The target was a SAM-dependent methyltransferase from Treponema, possibly a single domain of it.

Target sequence: MGKNFSRNQKRENRNEADFYQTPYCLTKALLEYFSQKEIDLSNLYLDKIRIADYCCGKQAIGQVISSFLKEKNILNVFLLETDLNKGVDFLNIKKMGENKFHFGIQPEIGIMNPPFKLFNKWVEKCFEVFTVGFALLAPTTYLQGVSRFNKNGTGIFQNKDYPLTHVLTFNRYPMLSAELREDGKIETGMQALSWFIFQKGKPNITLHDWLDIDEYVLRKR

Starting binder sequence: MELIYQIGKNVTMTAIIKNGKMLPIVREKASDEPEDDTDEEIGEKIKEAQEDAEKKKKEYYAQ

All structures and outcomes below were computed, and none was tested by experiment.

With the starting design as the reference, substitution of N to S at position 19 was predicted to weaken engagement with the target. Binder N19, in a loop, had touched and hydrogen-bonded to target N73. The shorter serine kept the contact but not the bond, and the binder adopted a different pose, suggesting that the bond helped to position it. The substitution was not kept.

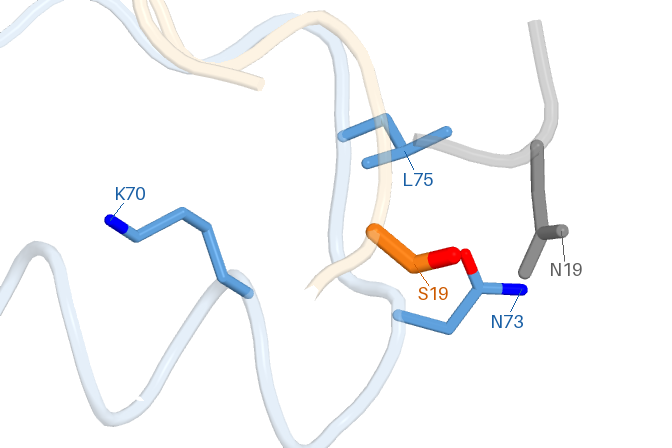
N to S at position 19, with the old binder laid onto the new pose, showing the old side chain in gray, the new in orange and target K70, N73 and L75 in blue. Only one of the repeated predictions is pictured each time, with dashes for its possible hydrogen bonds; the text goes by what most predictions agree on, which may be fewer bonds.

Predicted affinity increased following P to V at position 24, in the binder's third strand. Proline had rested against target F78 and formed a backbone hydrogen bond with target L79. Valine preserved both and added a backbone bond to target V77, probably because it has the amide hydrogen that proline lacks and suits a β-strand. Nearby, binder M22 switched its backbone bond from target L75 to N76, and binder R27 gained a salt bridge to target E81. This mutant became the reference.

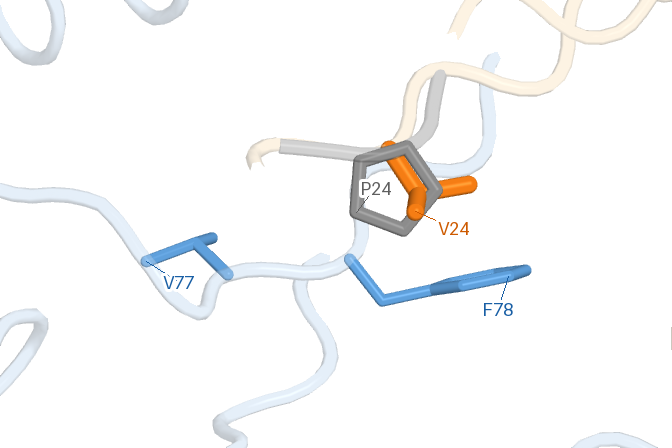
P to V at position 24, with target V77 and F78.

With E to N at position 28, the binder was predicted to bind less readily. This third-strand glutamate had hydrogen-bonded to target T82 and H102. Asparagine kept the T82 bond and added backbone pairing with target D83, but its bond to H102 was lost, as was that of binder D39. Reaching H102 may require the longer, acidic side chain. The reference was unchanged.

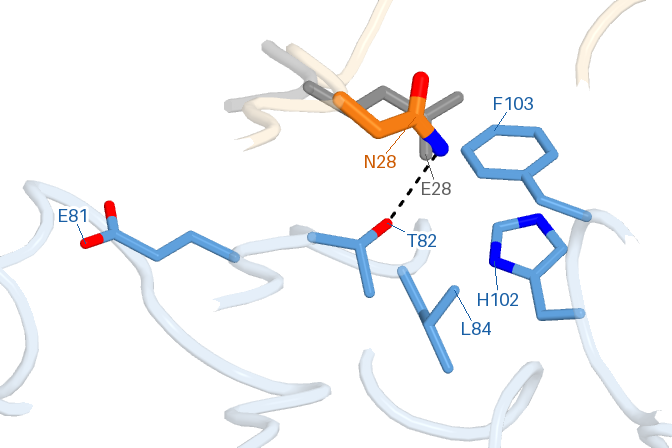
E to N at position 28, with target T82, H102 and F103.

The mutant carrying R to H at position 27 was predicted to be an improved binder. Arginine, in the third strand, had touched target Q59 and formed a salt bridge with target E81. Histidine gave up the salt bridge but contacted both residues and hydrogen-bonded to Q59, while binder D39 gained contact with target M96. A compact polar ring may have fitted here better than a long, flexible cation. This mutant became the reference.

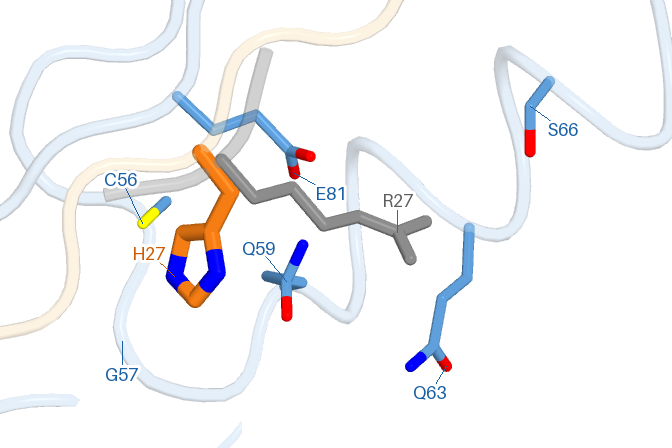
R to H at position 27, with target Q59 and E81.

For N to L at position 19, predicted binding deteriorated sharply. The model could not place this mutant reliably on the target, so its contacts could not be interpreted. Leucine cannot reproduce asparagine's side-chain hydrogen bond to target N73, and the result, like that for serine, was consistent with the bond anchoring this loop. The substitution was discarded.

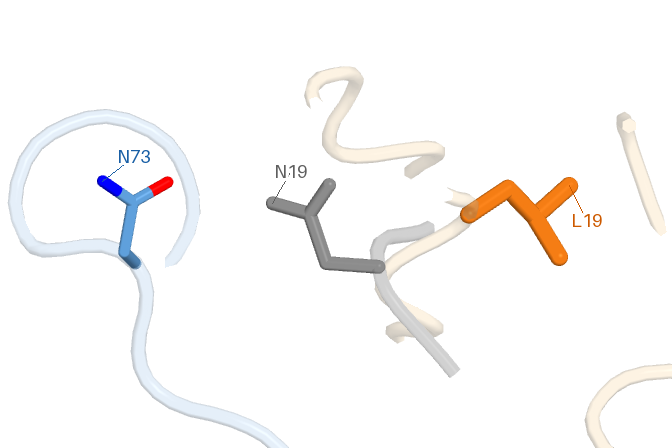
N to L at position 19, with target N73.

The mutant with I to Q at position 42 was expected to bind about as well as the reference. Both side chains lay against target F103 from the binder's helix, suggesting that this contact did not require a purely hydrophobic residue. Binder D39 also gained a hydrogen bond to the F103 backbone, without evident benefit. The reference was retained.

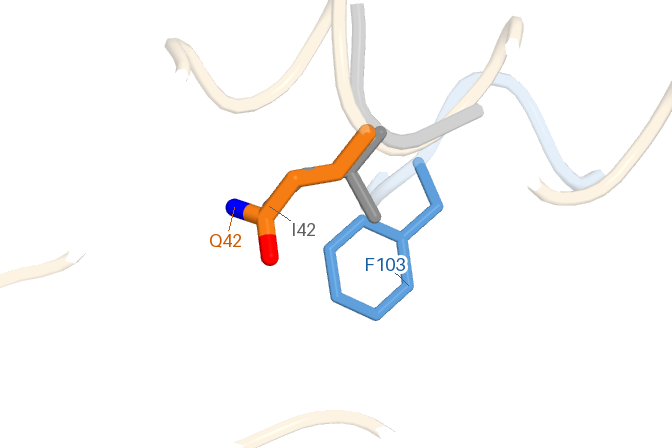
I to Q at position 42, with target F103.

After D to T at position 39, predicted engagement remained steady. The helical aspartate had touched target M96 and F103 and hydrogen-bonded to target H102. Threonine touched all of them without the bond, which therefore appeared dispensable. The substitution was not carried forward.

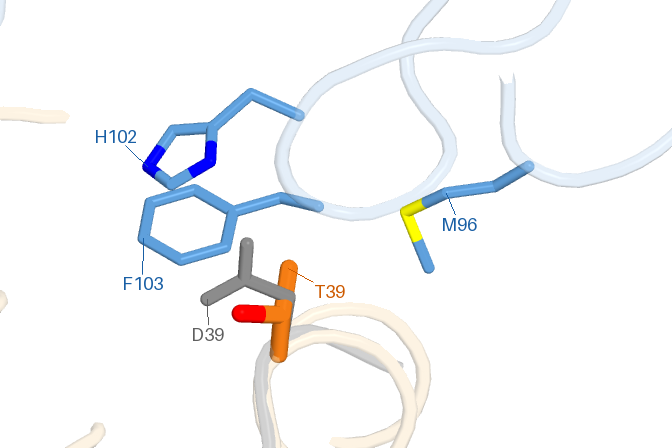
D to T at position 39, with target M96, H102 and F103.

Modelled affinity was maintained following K to R at position 18, in the binder's second strand. Arginine lay against target L75 as lysine had, preserving both the contact and the positive charge. The reference stayed the same.

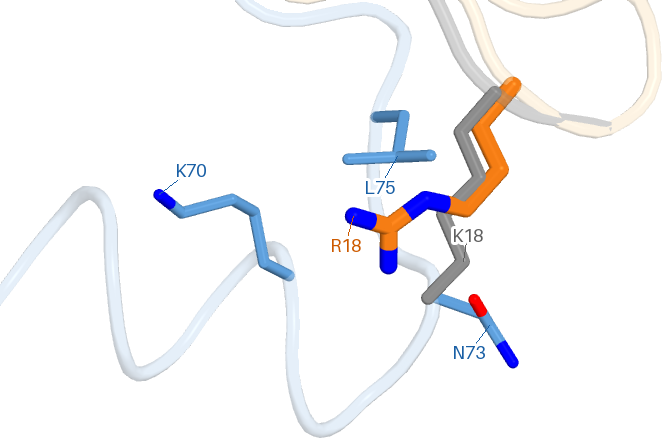
K to R at position 18, with target K70, N73 and L75.

With K to M at position 18, the binder was predicted to bind as before. Methionine kept the contact with target L75 and also reached target K70. The similar results for lysine, arginine and methionine suggested that an extended side chain sufficed, whether charged or not. Lysine was retained.

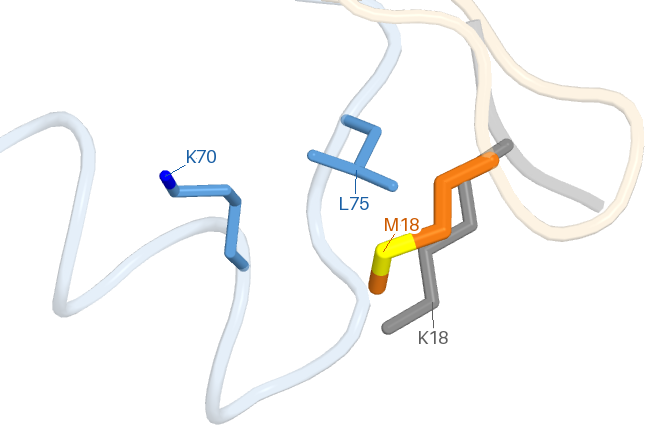
K to M at position 18, with target K70 and L75.

The mutant carrying I to F at position 25 was predicted to be a severely impaired binder. Isoleucine, in the third strand, had rested on target L79. Phenylalanine touched L79 and extended to target S66, while binder L23 lost S66 and met target L69 instead. The ring may have crowded its neighbor, and new contacts from binder E28 and A30 to target D83 did not compensate. The substitution was rejected.

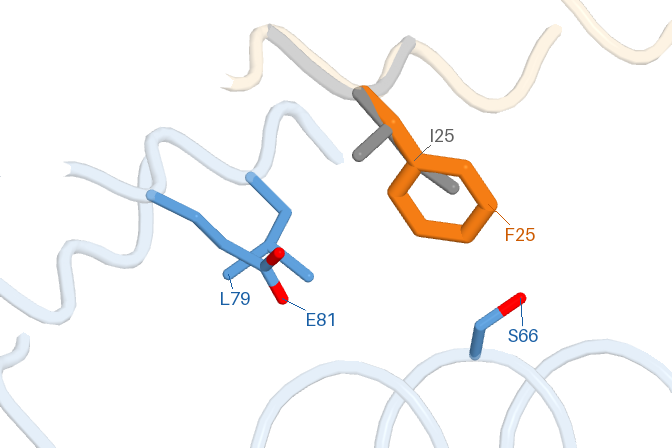
I to F at position 25, with target S66 and L79.

For L to P at position 23, computed binding deteriorated greatly. This third-strand leucine had nestled against target S66, L75 and V77 and formed a backbone hydrogen bond with L75. Proline lost these interactions and touched only target L69. It probably both disrupted strand pairing and left the leucine's site unfilled, despite a new salt bridge between binder E2 and target K70. The reference was unchanged.

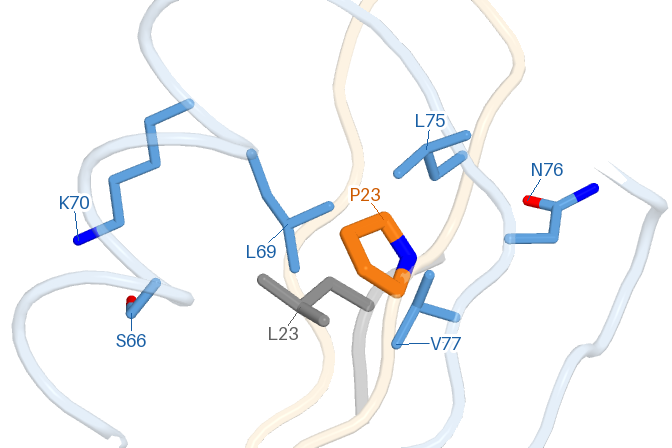
L to P at position 23, with target S66, L69, L75 and V77.

The mutant with A to G at position 30 was expected to bind much like the reference. Alanine, in a binder loop, had only grazed target D83, and glycine made similarly marginal contact with target L84. The position appeared to contribute little, and alanine was kept.

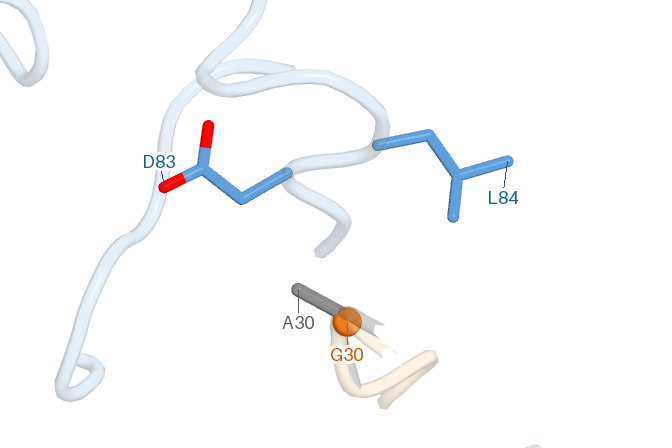
A to G at position 30, with target D83 and L84.

After L to A at position 23, predicted engagement fell steeply. Alanine preserved the backbone bond and contact with target L75 but no longer reached target S66 or V77, and binder H27 lost contact with target E81. Backbone pairing alone thus seemed insufficient without leucine's nonpolar bulk. The substitution was discarded.

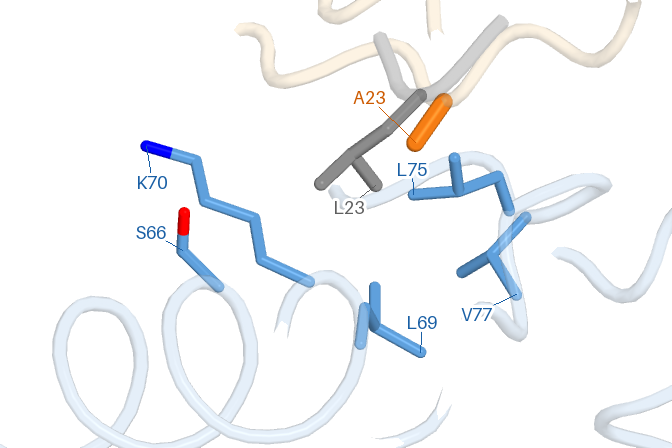
L to A at position 23, with target S66, L75 and V77.

Predicted affinity decreased markedly following V to W at position 26. Valine, in the third strand, had contacted target F78 and L80, with backbone bonds to target L79 and E81. Tryptophan kept these and also reached target R50 and I105. However, binder L23 lost its backbone bond to target L75, and binder D39 and I46 lost contact with target F103 and F78, respectively. The large ring may have wedged the binder's helix away from the target. Valine was retained.

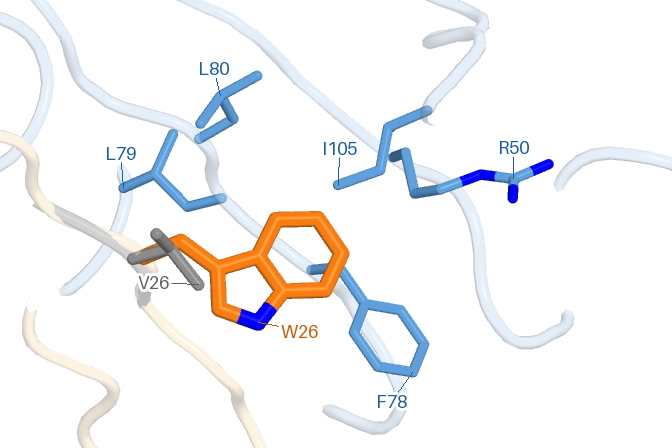
V to W at position 26, with target R50, F78, L80 and I105.

With K to N at position 21, in the third strand, the binder was predicted to bind as readily as before. Both residues touched target L75 and N76. Lysine's hydrogen bond to the target N73 backbone was replaced by one from asparagine to N76, apparently an even exchange. The reference stayed the same.

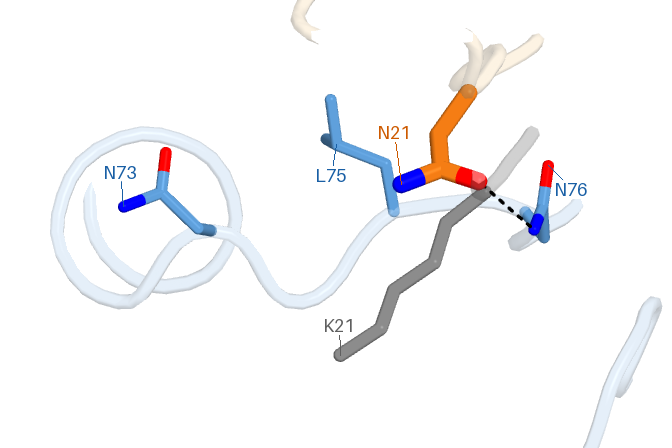
K to N at position 21, with target N73, L75 and N76.

The mutant carrying E to V at position 28 was predicted to be an impaired binder. Valine kept backbone pairing with target E81 and contact with target T82 and F103, but lost contact with target L84 and could not hydrogen-bond to T82 or H102. Binder H27 and D39 also lost their bonds to target Q59 and H102, respectively. As with asparagine, loss of glutamate's reach to H102 was a plausible cause. The substitution was not kept.

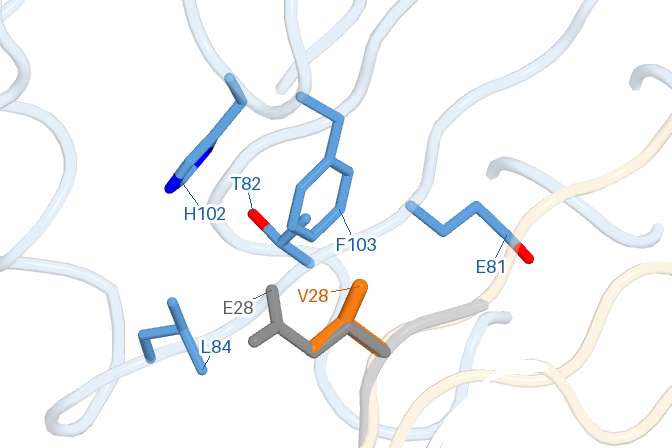
E to V at position 28, with target T82, L84, H102 and F103.

For L to E at position 23, modelled binding deteriorated. Glutamate kept the backbone bond to target L75 and hydrogen-bonded to target S66, but lost leucine's side-chain packing against S66, L75 and V77. The polar bond apparently could not replace that packing, in line with the alanine and proline results. The reference was retained.

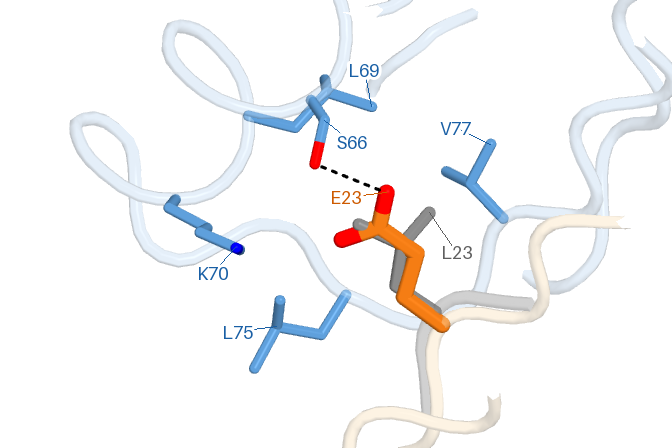
L to E at position 23, with target S66, L75 and V77.

The best design combined P to V at position 24 with R to H at position 27. It had a confidently modelled interface and was predicted to bind far better than the starting design.

Final binder sequence: MELIYQIGKNVTMTAIIKNGKMLVIVHEKASDEPEDDTDEEIGEKIKEAQEDAEKKKKEYYAQ

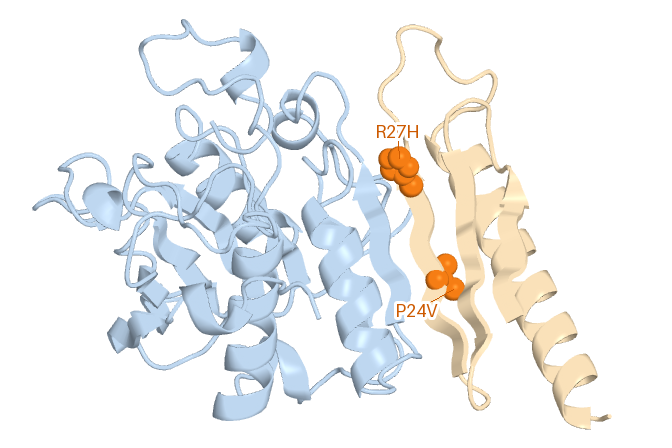
The final complex, with the target in pale blue, the binder in pale orange and side chains that differ from the start as orange spheres.

Overall, the predictions favored a binder strand, spanning positions 23 to 28, whose backbone paired with target L75, V77, L79 and E81. They favored leucine at binder position 23 against target S66, L75 and V77, and compact β-branched residues at positions 24 to 26 against target F78, L79 and L80. The preferred polar residues on the binder were asparagine at 19 for target N73, histidine at 27 for target Q59, and glutamate at 28 for target T82 and H102. Binder positions 18, 21 and 30 tolerated the substitutions tried, as did 39 and 42, where the helix covered target F103. The predictions disfavored proline at 23 or 24, a small or charged residue at 23, large aromatics at 25 or 26 even when they added contacts, and replacements at 19 or 28 that gave up side-chain hydrogen bonds.